Minibinder design against a Halomonadaceae DUF2513 domain-containing protein

Target sequence: MLDPAYLKSLLTLINDKHYTGMHAADLADELAPESEAPIEFTEAGHKFKYHMDEARQAGLIRQRDKPSADGWGLFVSVDGHWSFTCVALVLTPVGGEFLEELNKPKGIERLKNGLRSVGAAAGTEALKFGVAEVLKAATSGSV

Starting binder sequence: SLDFRRRYRKVVLINENGEEVWFWIDRYGYLYQVDKDAESPEGASGVYPLEEAQEKYPNYQIYHVPQ

Co-folded model of the target and the binder:
């Protein structure tokens, strides 16, 4: 399911390229290391896609040059094969603030607690609400 | 070379009338336009990012060719 440490790593890698933008193929090299099988047929590849989809859906990342676009640089053909596309990714302002909170000593634990409090009923909105809980707690008290 | 085959996939764009345009796509989303029987991206007649190719061929679907 969602892996908070994996998500932190994903956001960190994108943040490292904030001005030039990060390409999904380069992210995949770090987060879904090469194997014998094509990435779309590996568990690591699907873990990567899951977290990229979640990060985009929660408004943590965006295309630098097309901020309102829904995608993050993956094209899936009708036969299920993957191709990465020519997009540059950056963190959104919310994504940057959230990463700052994750870098604090209890950041990962606060995200885990936020995700637990929204439950499975939130569906694709779970991370978005978990992020909101983390950011809300930061403004309510010193952490 | 064989390095190209590891870093490139062959794709075909096909419209509703069965017309085909053939490419090799690299891992960064650049399409190298080739003839159907081309065995590599060498000698490509054009190189486009996927988005530009989709704008040029708006009524086409993309299929990966088994290798």
């Amino acid at each position: 399911m969602l892996d908070p440490a994996y998500l932190k790593s994903l956001l960190t890698l994108i943040n490292d390229k904030h001005y030039t933008g990060m390409h999904a193929a380069d992210l995949a090299d770090e987060l879904a290391p090469e194997s014998e099988a094509p990435i779309e047929f590996t568990e690591a590849g699907h873990k990567f896609k899951y977290h990229m989809d979640e990060a985009r859906q929660a408004g943590l990342i965006r295309q630098r040059d097309k901020p309102s676009a829904d995608g993050w640089g993956l094209f899936v053909s009708v036969d299920g094969h993957w191709s990465f596309t020519c997009v540059a990714l950056v963190l959104t302002p919310v994504g940057g603030e959230f990463l700052e909170e994750l870098n604090k000593p209890k950041g990962i634990e606060r995200l885990k607690n936020g995700l637990r409090s929204v439950g499975a009923a939130a569906g694709t909105e779970a991370l978005k609400f978990g992020v909101a809980e983390v950011l809300k707690a930061a403004t309510s008290g010193s952490v | 070379s064989l390095d190209f085959r590891r870093r490139y996939r062959k794709v075909v764009l096909i419209n509703e009338n069965g017309e085909e345009v053939w490419f090799w796509i690299d891992r960064y989303g650049y399409l190298y336009q080739v003839d159907k029987d081309a065995e590599s991206p060498e000698g490509a007649s054009g190189v486009y990012p996927l988005e530009e190719a989709q704008e040029k061929y708006p009524n086409y679907q993309i299929y990966h060719v088994p290798q």

All structures and binding outcomes described here were predicted by computation, and none was measured.

Round 1. For Arg9→Asn + Arg27→Gln + Tyr28→Phe + Tyr30→Arg, the predicted effect on binding was unfavorable relative to the starting design, the initial baseline. No reliable pose emerged. The binder's Arg9 and Arg27 had formed salt bridges with target Glu40 and Asp29, which neutral amides cannot reproduce, and its tyrosines had lain against target Asp26 and Cys86. Any of these changes could have mattered.

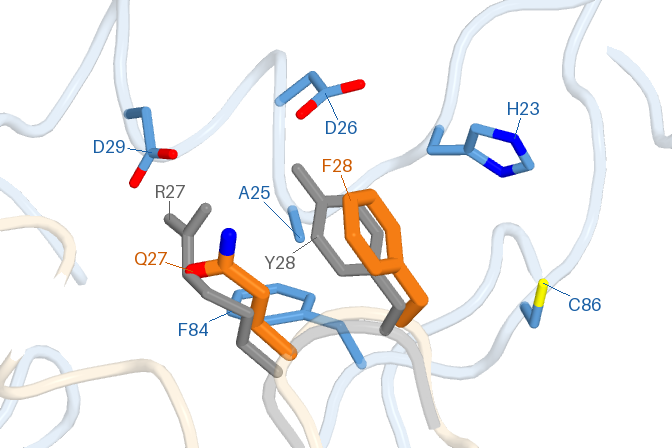
Tyr28→Phe and Arg27→Gln near target His23, Asp26 and Asp29, with old side chains gray, new ones orange and target residues blue. These views use one predicted model apiece and draw its polar contacts as dashes; the discussion ignores those that don't recur across predictions.

Round 2. Tyr28→Phe + Tyr63→Phe had lower predicted affinity than the baseline, and its placement was uncertain. Binder Tyr28 had packed against target His23, Ala25 and Asp26 and hydrogen-bonded to Asp26, while Tyr63 had rested on target Val78. Both rings survived, so the missing hydroxyl at 28 was a plausible cause, though not an isolated one.

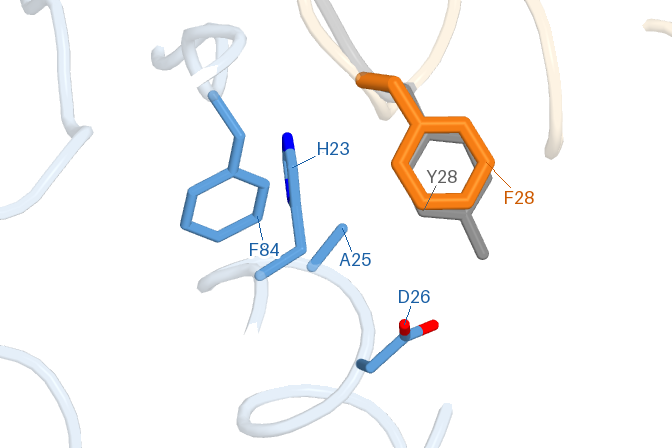
Tyr28→Phe beside target His23, Ala25 and Asp26.

Round 3. With Arg9→Leu + Ile25→Val + Tyr28→Leu + Gly29→Glu, the binder was predicted to bind worse and had no dependable pose. The leucines removed the charge facing target Glu40 and the ring facing target His23. Binder Gly29 had made a backbone hydrogen bond with target Phe84, where a side chain might crowd the chains. Binder Ile25 had only grazed the target.

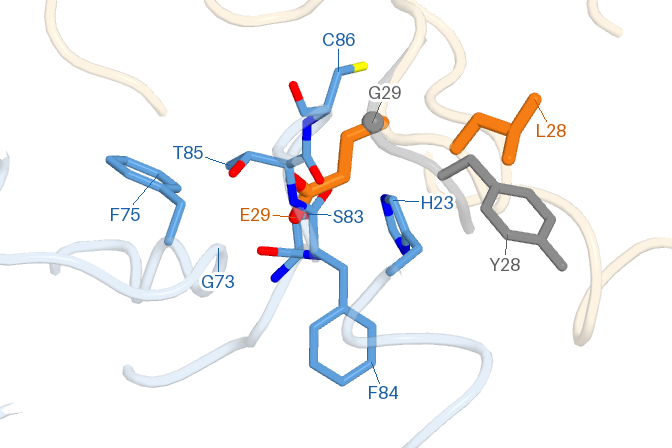
Tyr28→Leu and Gly29→Glu overlaid on the baseline pose, near target His23, Phe84 and Thr85.

Round 4. Given Arg9→Lys + Gly29→Lys + Glu51→Tyr + His64→Ile, the variant was expected to fall short of the baseline. It could not be placed reliably. Lysine kept the charge at 9 but lacked the guanidinium of arginine, which had reached both target Glu40 and the Trp82 backbone. The other mutations filled the glycine position and removed groups that had bonded to target Lys66, Ser77 and Ser83.

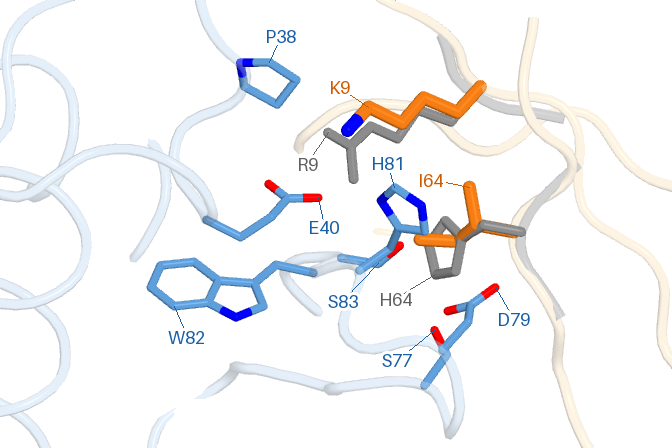
His64→Ile and Arg9→Lys overlaid on the baseline pose, near target Glu40, Ser77, Trp82 and Ser83.

Round 5. All told, Arg9→Asn + Tyr30→Leu was predicted to bind more weakly, again without a settled pose. Asparagine was uncharged and probably too short to link target Glu40 and Trp82, while leucine replaced the ring lying on target Cys86.

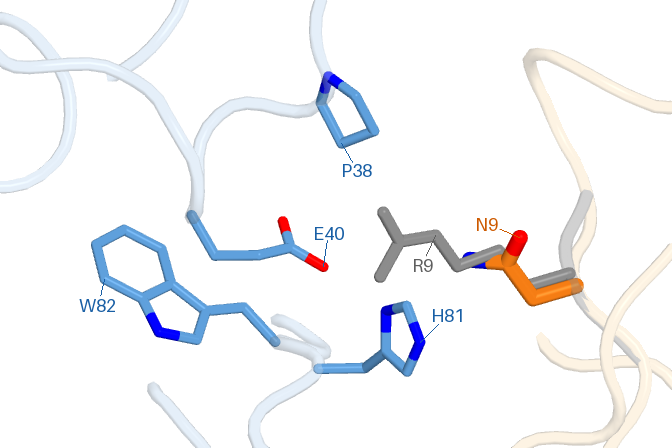
Arg9→Asn near target Glu40 and Trp82.

Round 6. For Trp24→Tyr + Leu50→Phe, the predicted effect was strongly favorable, and this became the baseline. Binder Phe50, in the helix, packed against target Phe75 and Thr85 as leucine had, perhaps covering that patch more fully. Neighboring Glu51 traded its salt bridge with target Lys66 for hydrogen bonds to Thr85 and the Cys86 backbone, and binder His64 lost its backbone bond to target Asp79. Position 24 made no steady contact with either side chain, though an effect through the fold remained possible.

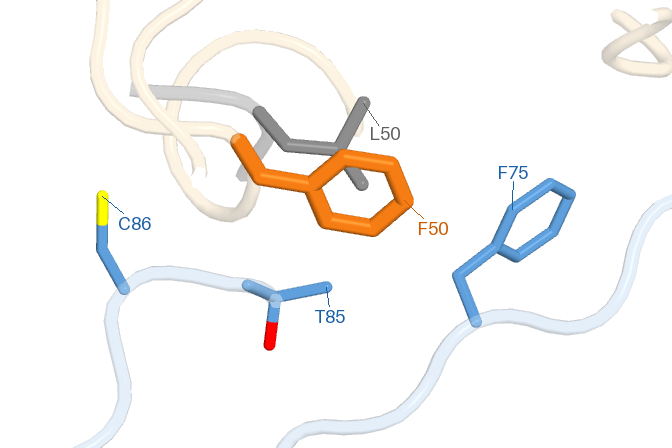
Leu50→Phe beside target Phe75, Thr85 and Cys86.

Round 7. Arg27→Tyr + Phe50→Leu + Glu51→Asp + His64→Tyr had far lower predicted affinity than the new baseline and no trustworthy pose. Binder Arg27 had by now paired with both target Asp26 and Asp29, an acidic site suited to a positive charge. The variant also gave up the ring at 50, shortened the acid reaching target Thr85 and enlarged the residue beside target Ser77 and Ser83.

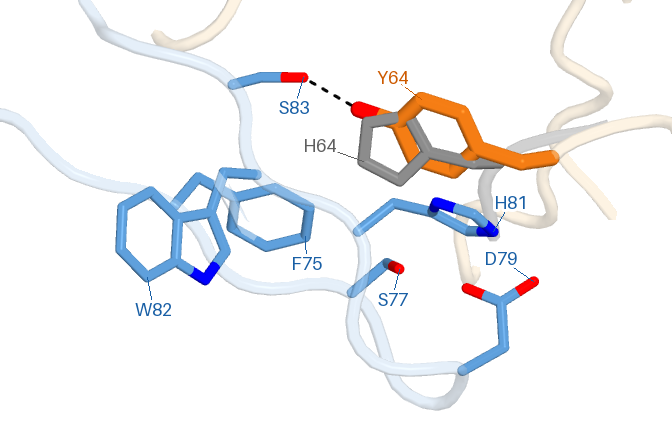
His64→Tyr near target Ser77, His81 and Ser83.

Round 8. With Arg27→Tyr + Tyr28→Asp + Glu51→Asp + His64→Tyr, binding was predicted to be much worse, and the pose was unresolved. Keeping binder Phe50 did not rescue the mutations shared with round 7. The binder loop also lost a positive charge and gained a negative one beside target Asp26 and Asp29, which probably added repulsion.

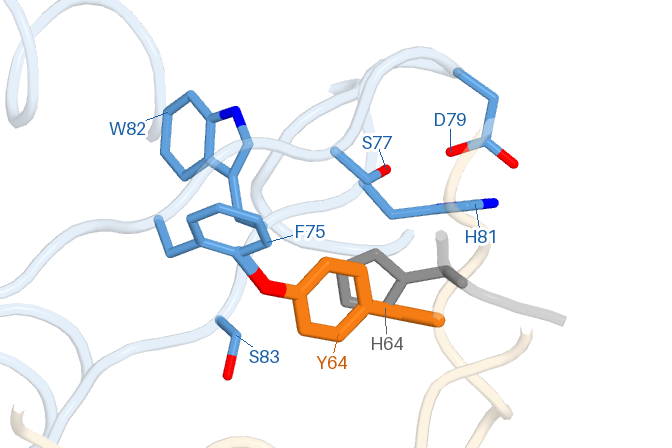
His64→Tyr among target Phe75, Asp79, His81 and Trp82.

Round 9. Given Ile25→Thr + Gly29→Ala, the variant was expected to fall far short of the baseline. No convincing complex was modelled. Threonine made the binder residue lying against target Ser83 smaller and more polar. At 29, even a methyl group may have obstructed the backbone approach to target Phe84.

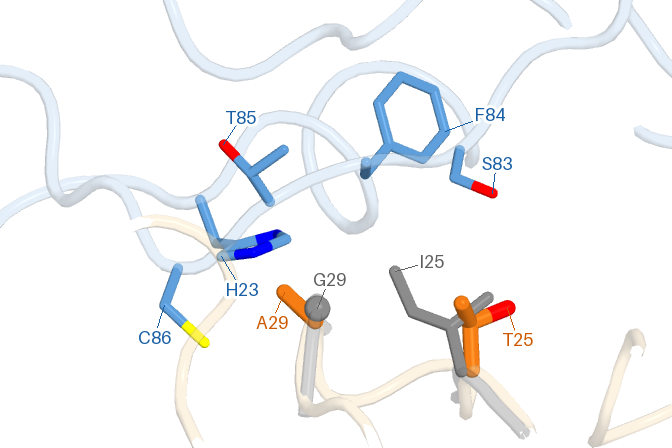
Gly29→Ala and Ile25→Thr overlaid on the baseline pose, near target Ser83 and Phe84.

Round 10. Overall, Tyr30→Ala + Phe50→Asp was predicted to bind much more weakly and lacked a reliable pose. The binder lost the rings that had covered target Cys86, Phe75 and Thr85. A carboxylate would probably be costly to bury against that largely nonpolar surface.

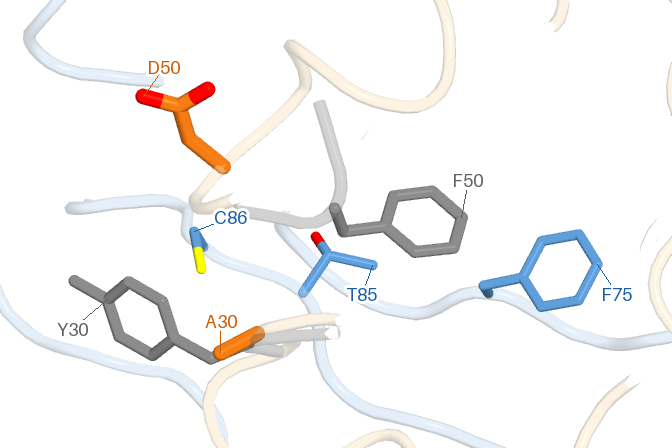
Phe50→Asp and Tyr30→Ala overlaid on the baseline pose, near target Phe75, Thr85 and Cys86.

Round 11. For Tyr28→Lys + His64→Tyr, the predicted effect was strongly unfavorable. Binder Lys28 formed a salt bridge with target Asp26 but lost tyrosine's packing on His23 and Ala25 and its backbone bond to His23. Binder Tyr64 hydrogen-bonded to target Asp79, Trp82 and Ser83, while giving up the bond to Ser77 and the packing on Phe75. The new polar contacts apparently did not make up for those losses.

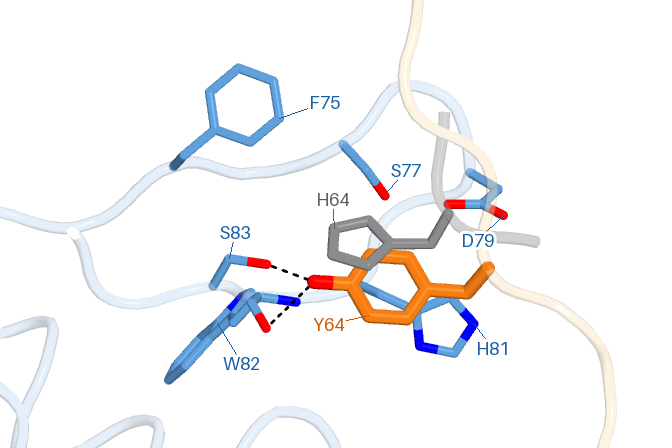
His64→Tyr beside target Ser77, Asp79, Trp82 and Ser83.

Round 12. Arg9→Trp + Tyr30→Phe + Phe50→Thr + His64→Met had much lower predicted affinity, and its position on the target was uncertain. Tryptophan could not form a salt bridge with target Glu40, threonine offered little surface to target Phe75, and methionine was a poor hydrogen-bond partner for target Ser77 and Ser83. The milder change at 30 could not be judged separately.

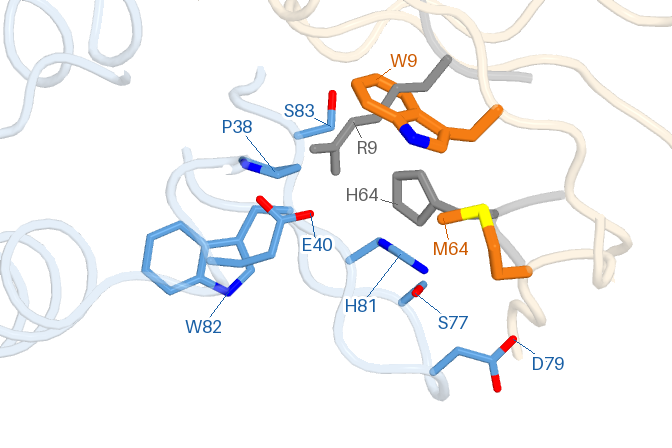
His64→Met and Arg9→Trp near target Glu40, Ser77, His81 and Ser83.

Round 13. With Arg9→Thr + Asp26→Asn + Tyr28→Phe + Glu51→Met, the binder was predicted to bind far worse, with no firm pose. The mutations removed groups that had bonded to target Glu40, Asp26 and Thr85. The binder's own Asp26 had only brushed target Phe84, making it a less obvious cause.

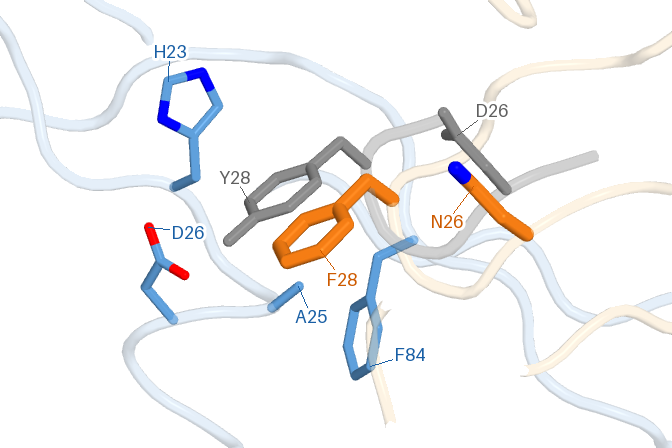
Binder Tyr28→Phe and Asp26→Asn near target His23, Asp26 and Phe84.

Round 14. Given Tyr28→Ile + Gly29→Met, the variant was expected to trail the baseline by a wide margin. It had no dependable placement. Isoleucine lacked the ring and hydroxyl facing target His23 and Asp26, and methionine added bulk where the binder backbone met target Phe84, consistent with earlier losses involving these positions.

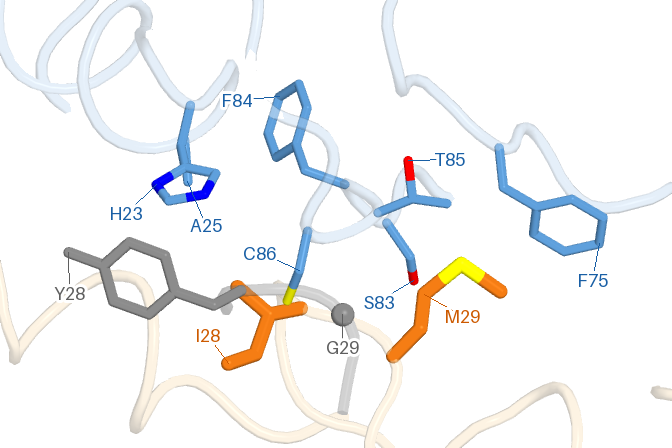
Tyr28→Ile and Gly29→Met near target His23, Ala25 and Phe84.

Round 15. On balance, Val11→Tyr + Gly46→Ala was predicted to bind more strongly, and both mutations entered the baseline. Binder Val11, in the first strand, had made no lasting contact. Tyrosine reached target Phe75, Ser77 and Ser83 and hydrogen-bonded to Ser83 and the Trp82 backbone. Binder His64 lost its serine bonds but regained its backbone bond to target Asp79. Binder Gln61 now packed on target Val78, and Ile62 paired with that residue's backbone. Ala46 stayed out of contact, so Tyr11 was the likelier contributor.

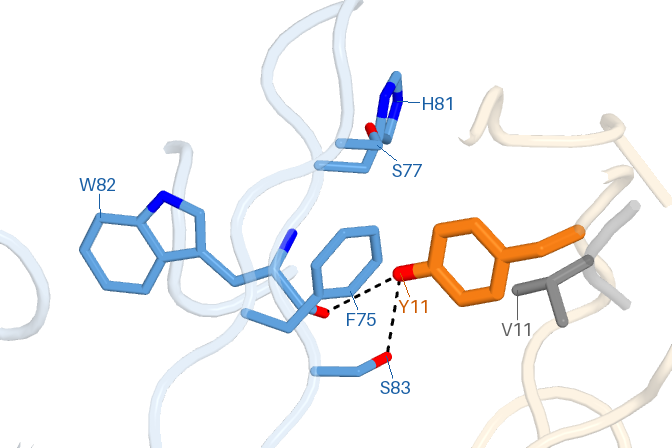
Val11→Tyr beside target Phe75, Ser77, Trp82 and Ser83.

Round 16. For Pro49→Lys + Phe50→Leu, the predicted effect was unfavorable. The new residues still packed on target Cys86, Phe75 and Thr85, and binder Arg6 gained a salt bridge with target Glu34. However, binder Tyr11, Ile25 and Glu51 lost contacts with target Phe75, Ser83 and Thr85, respectively. Together with round 6, this suggested that phenylalanine seated the helix better than leucine, although losing the proline may also have mattered.

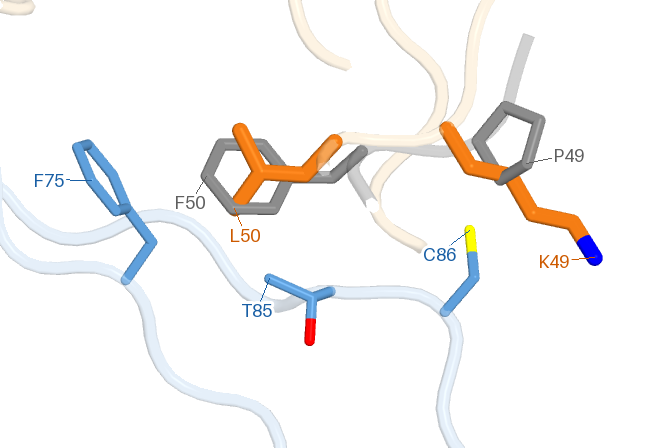
Phe50→Leu and Pro49→Lys beside target Phe75, Thr85 and Cys86.

Round 17. Asp3→Pro + Ser40→Thr + Gly43→Pro + Ile62→Trp had higher predicted affinity than the baseline and was kept. Binder Trp62 retained isoleucine's packing on target Phe75 and its backbone bond with Val78. The other mutations lay in loops without steady target contact. Binder Tyr11 lost its contacts with target Phe75 and the Trp82 backbone, and Arg27 its salt bridge with target Asp26. The contacts did not explain the gain, though a broader ring or stiffer loops might have helped.

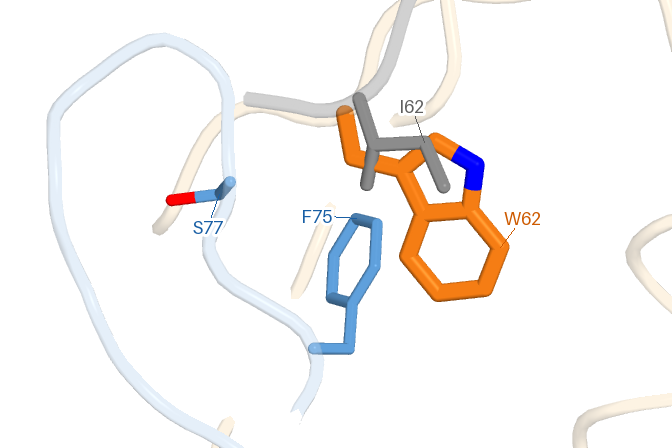
Ile62→Trp near target Phe75 and Ser77.

The best design combined the mutations of rounds 6, 15 and 17. It had a confidently modelled interface and was predicted to bind far better than the starting design.

Final binder sequence: SLPFRRRYRKYVLINENGEEVWFYIDRYGYLYQVDKDAETPEPASAVYPFEEAQEKYPNYQWYHVPQ

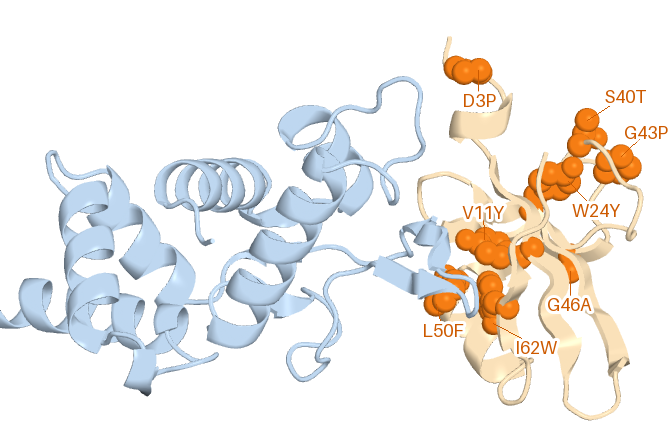
The final complex, with the target pale blue, the binder pale orange and side chains that differ from the start as orange spheres.

The predictions favored aromatic side chains along the target's strand surface: binder Phe50 against target Phe75 and Thr85, Trp62 against Phe75, and Tyr11 against Ser77 and Ser83, where its hydroxyl could also bond. They favored keeping Tyr30 and Pro49 on target Cys86, Tyr63 on Val78 and His64 beside His81. Backbone bonds from binder Gly29, Trp62 and His64 to target Phe84, Val78 and Asp79 tied the chains together.

Around that core, the preferred designs set binder Arg9 against target Glu40 and Arg27 against Asp29, with Arg6 reaching Glu34 in the final model. They kept Tyr28 for its packing and hydrogen bonding at target His23 and Asp26, and Glu51 for its reach to target Thr85 and Cys86.

The predictions argued against any side chain at binder position 29, smaller or polar residues at 50, and replacing Arg9, Arg27, Tyr28, Tyr30, Glu51 or His64. Because every round combined mutations, these preferences remain inferences about the individual positions.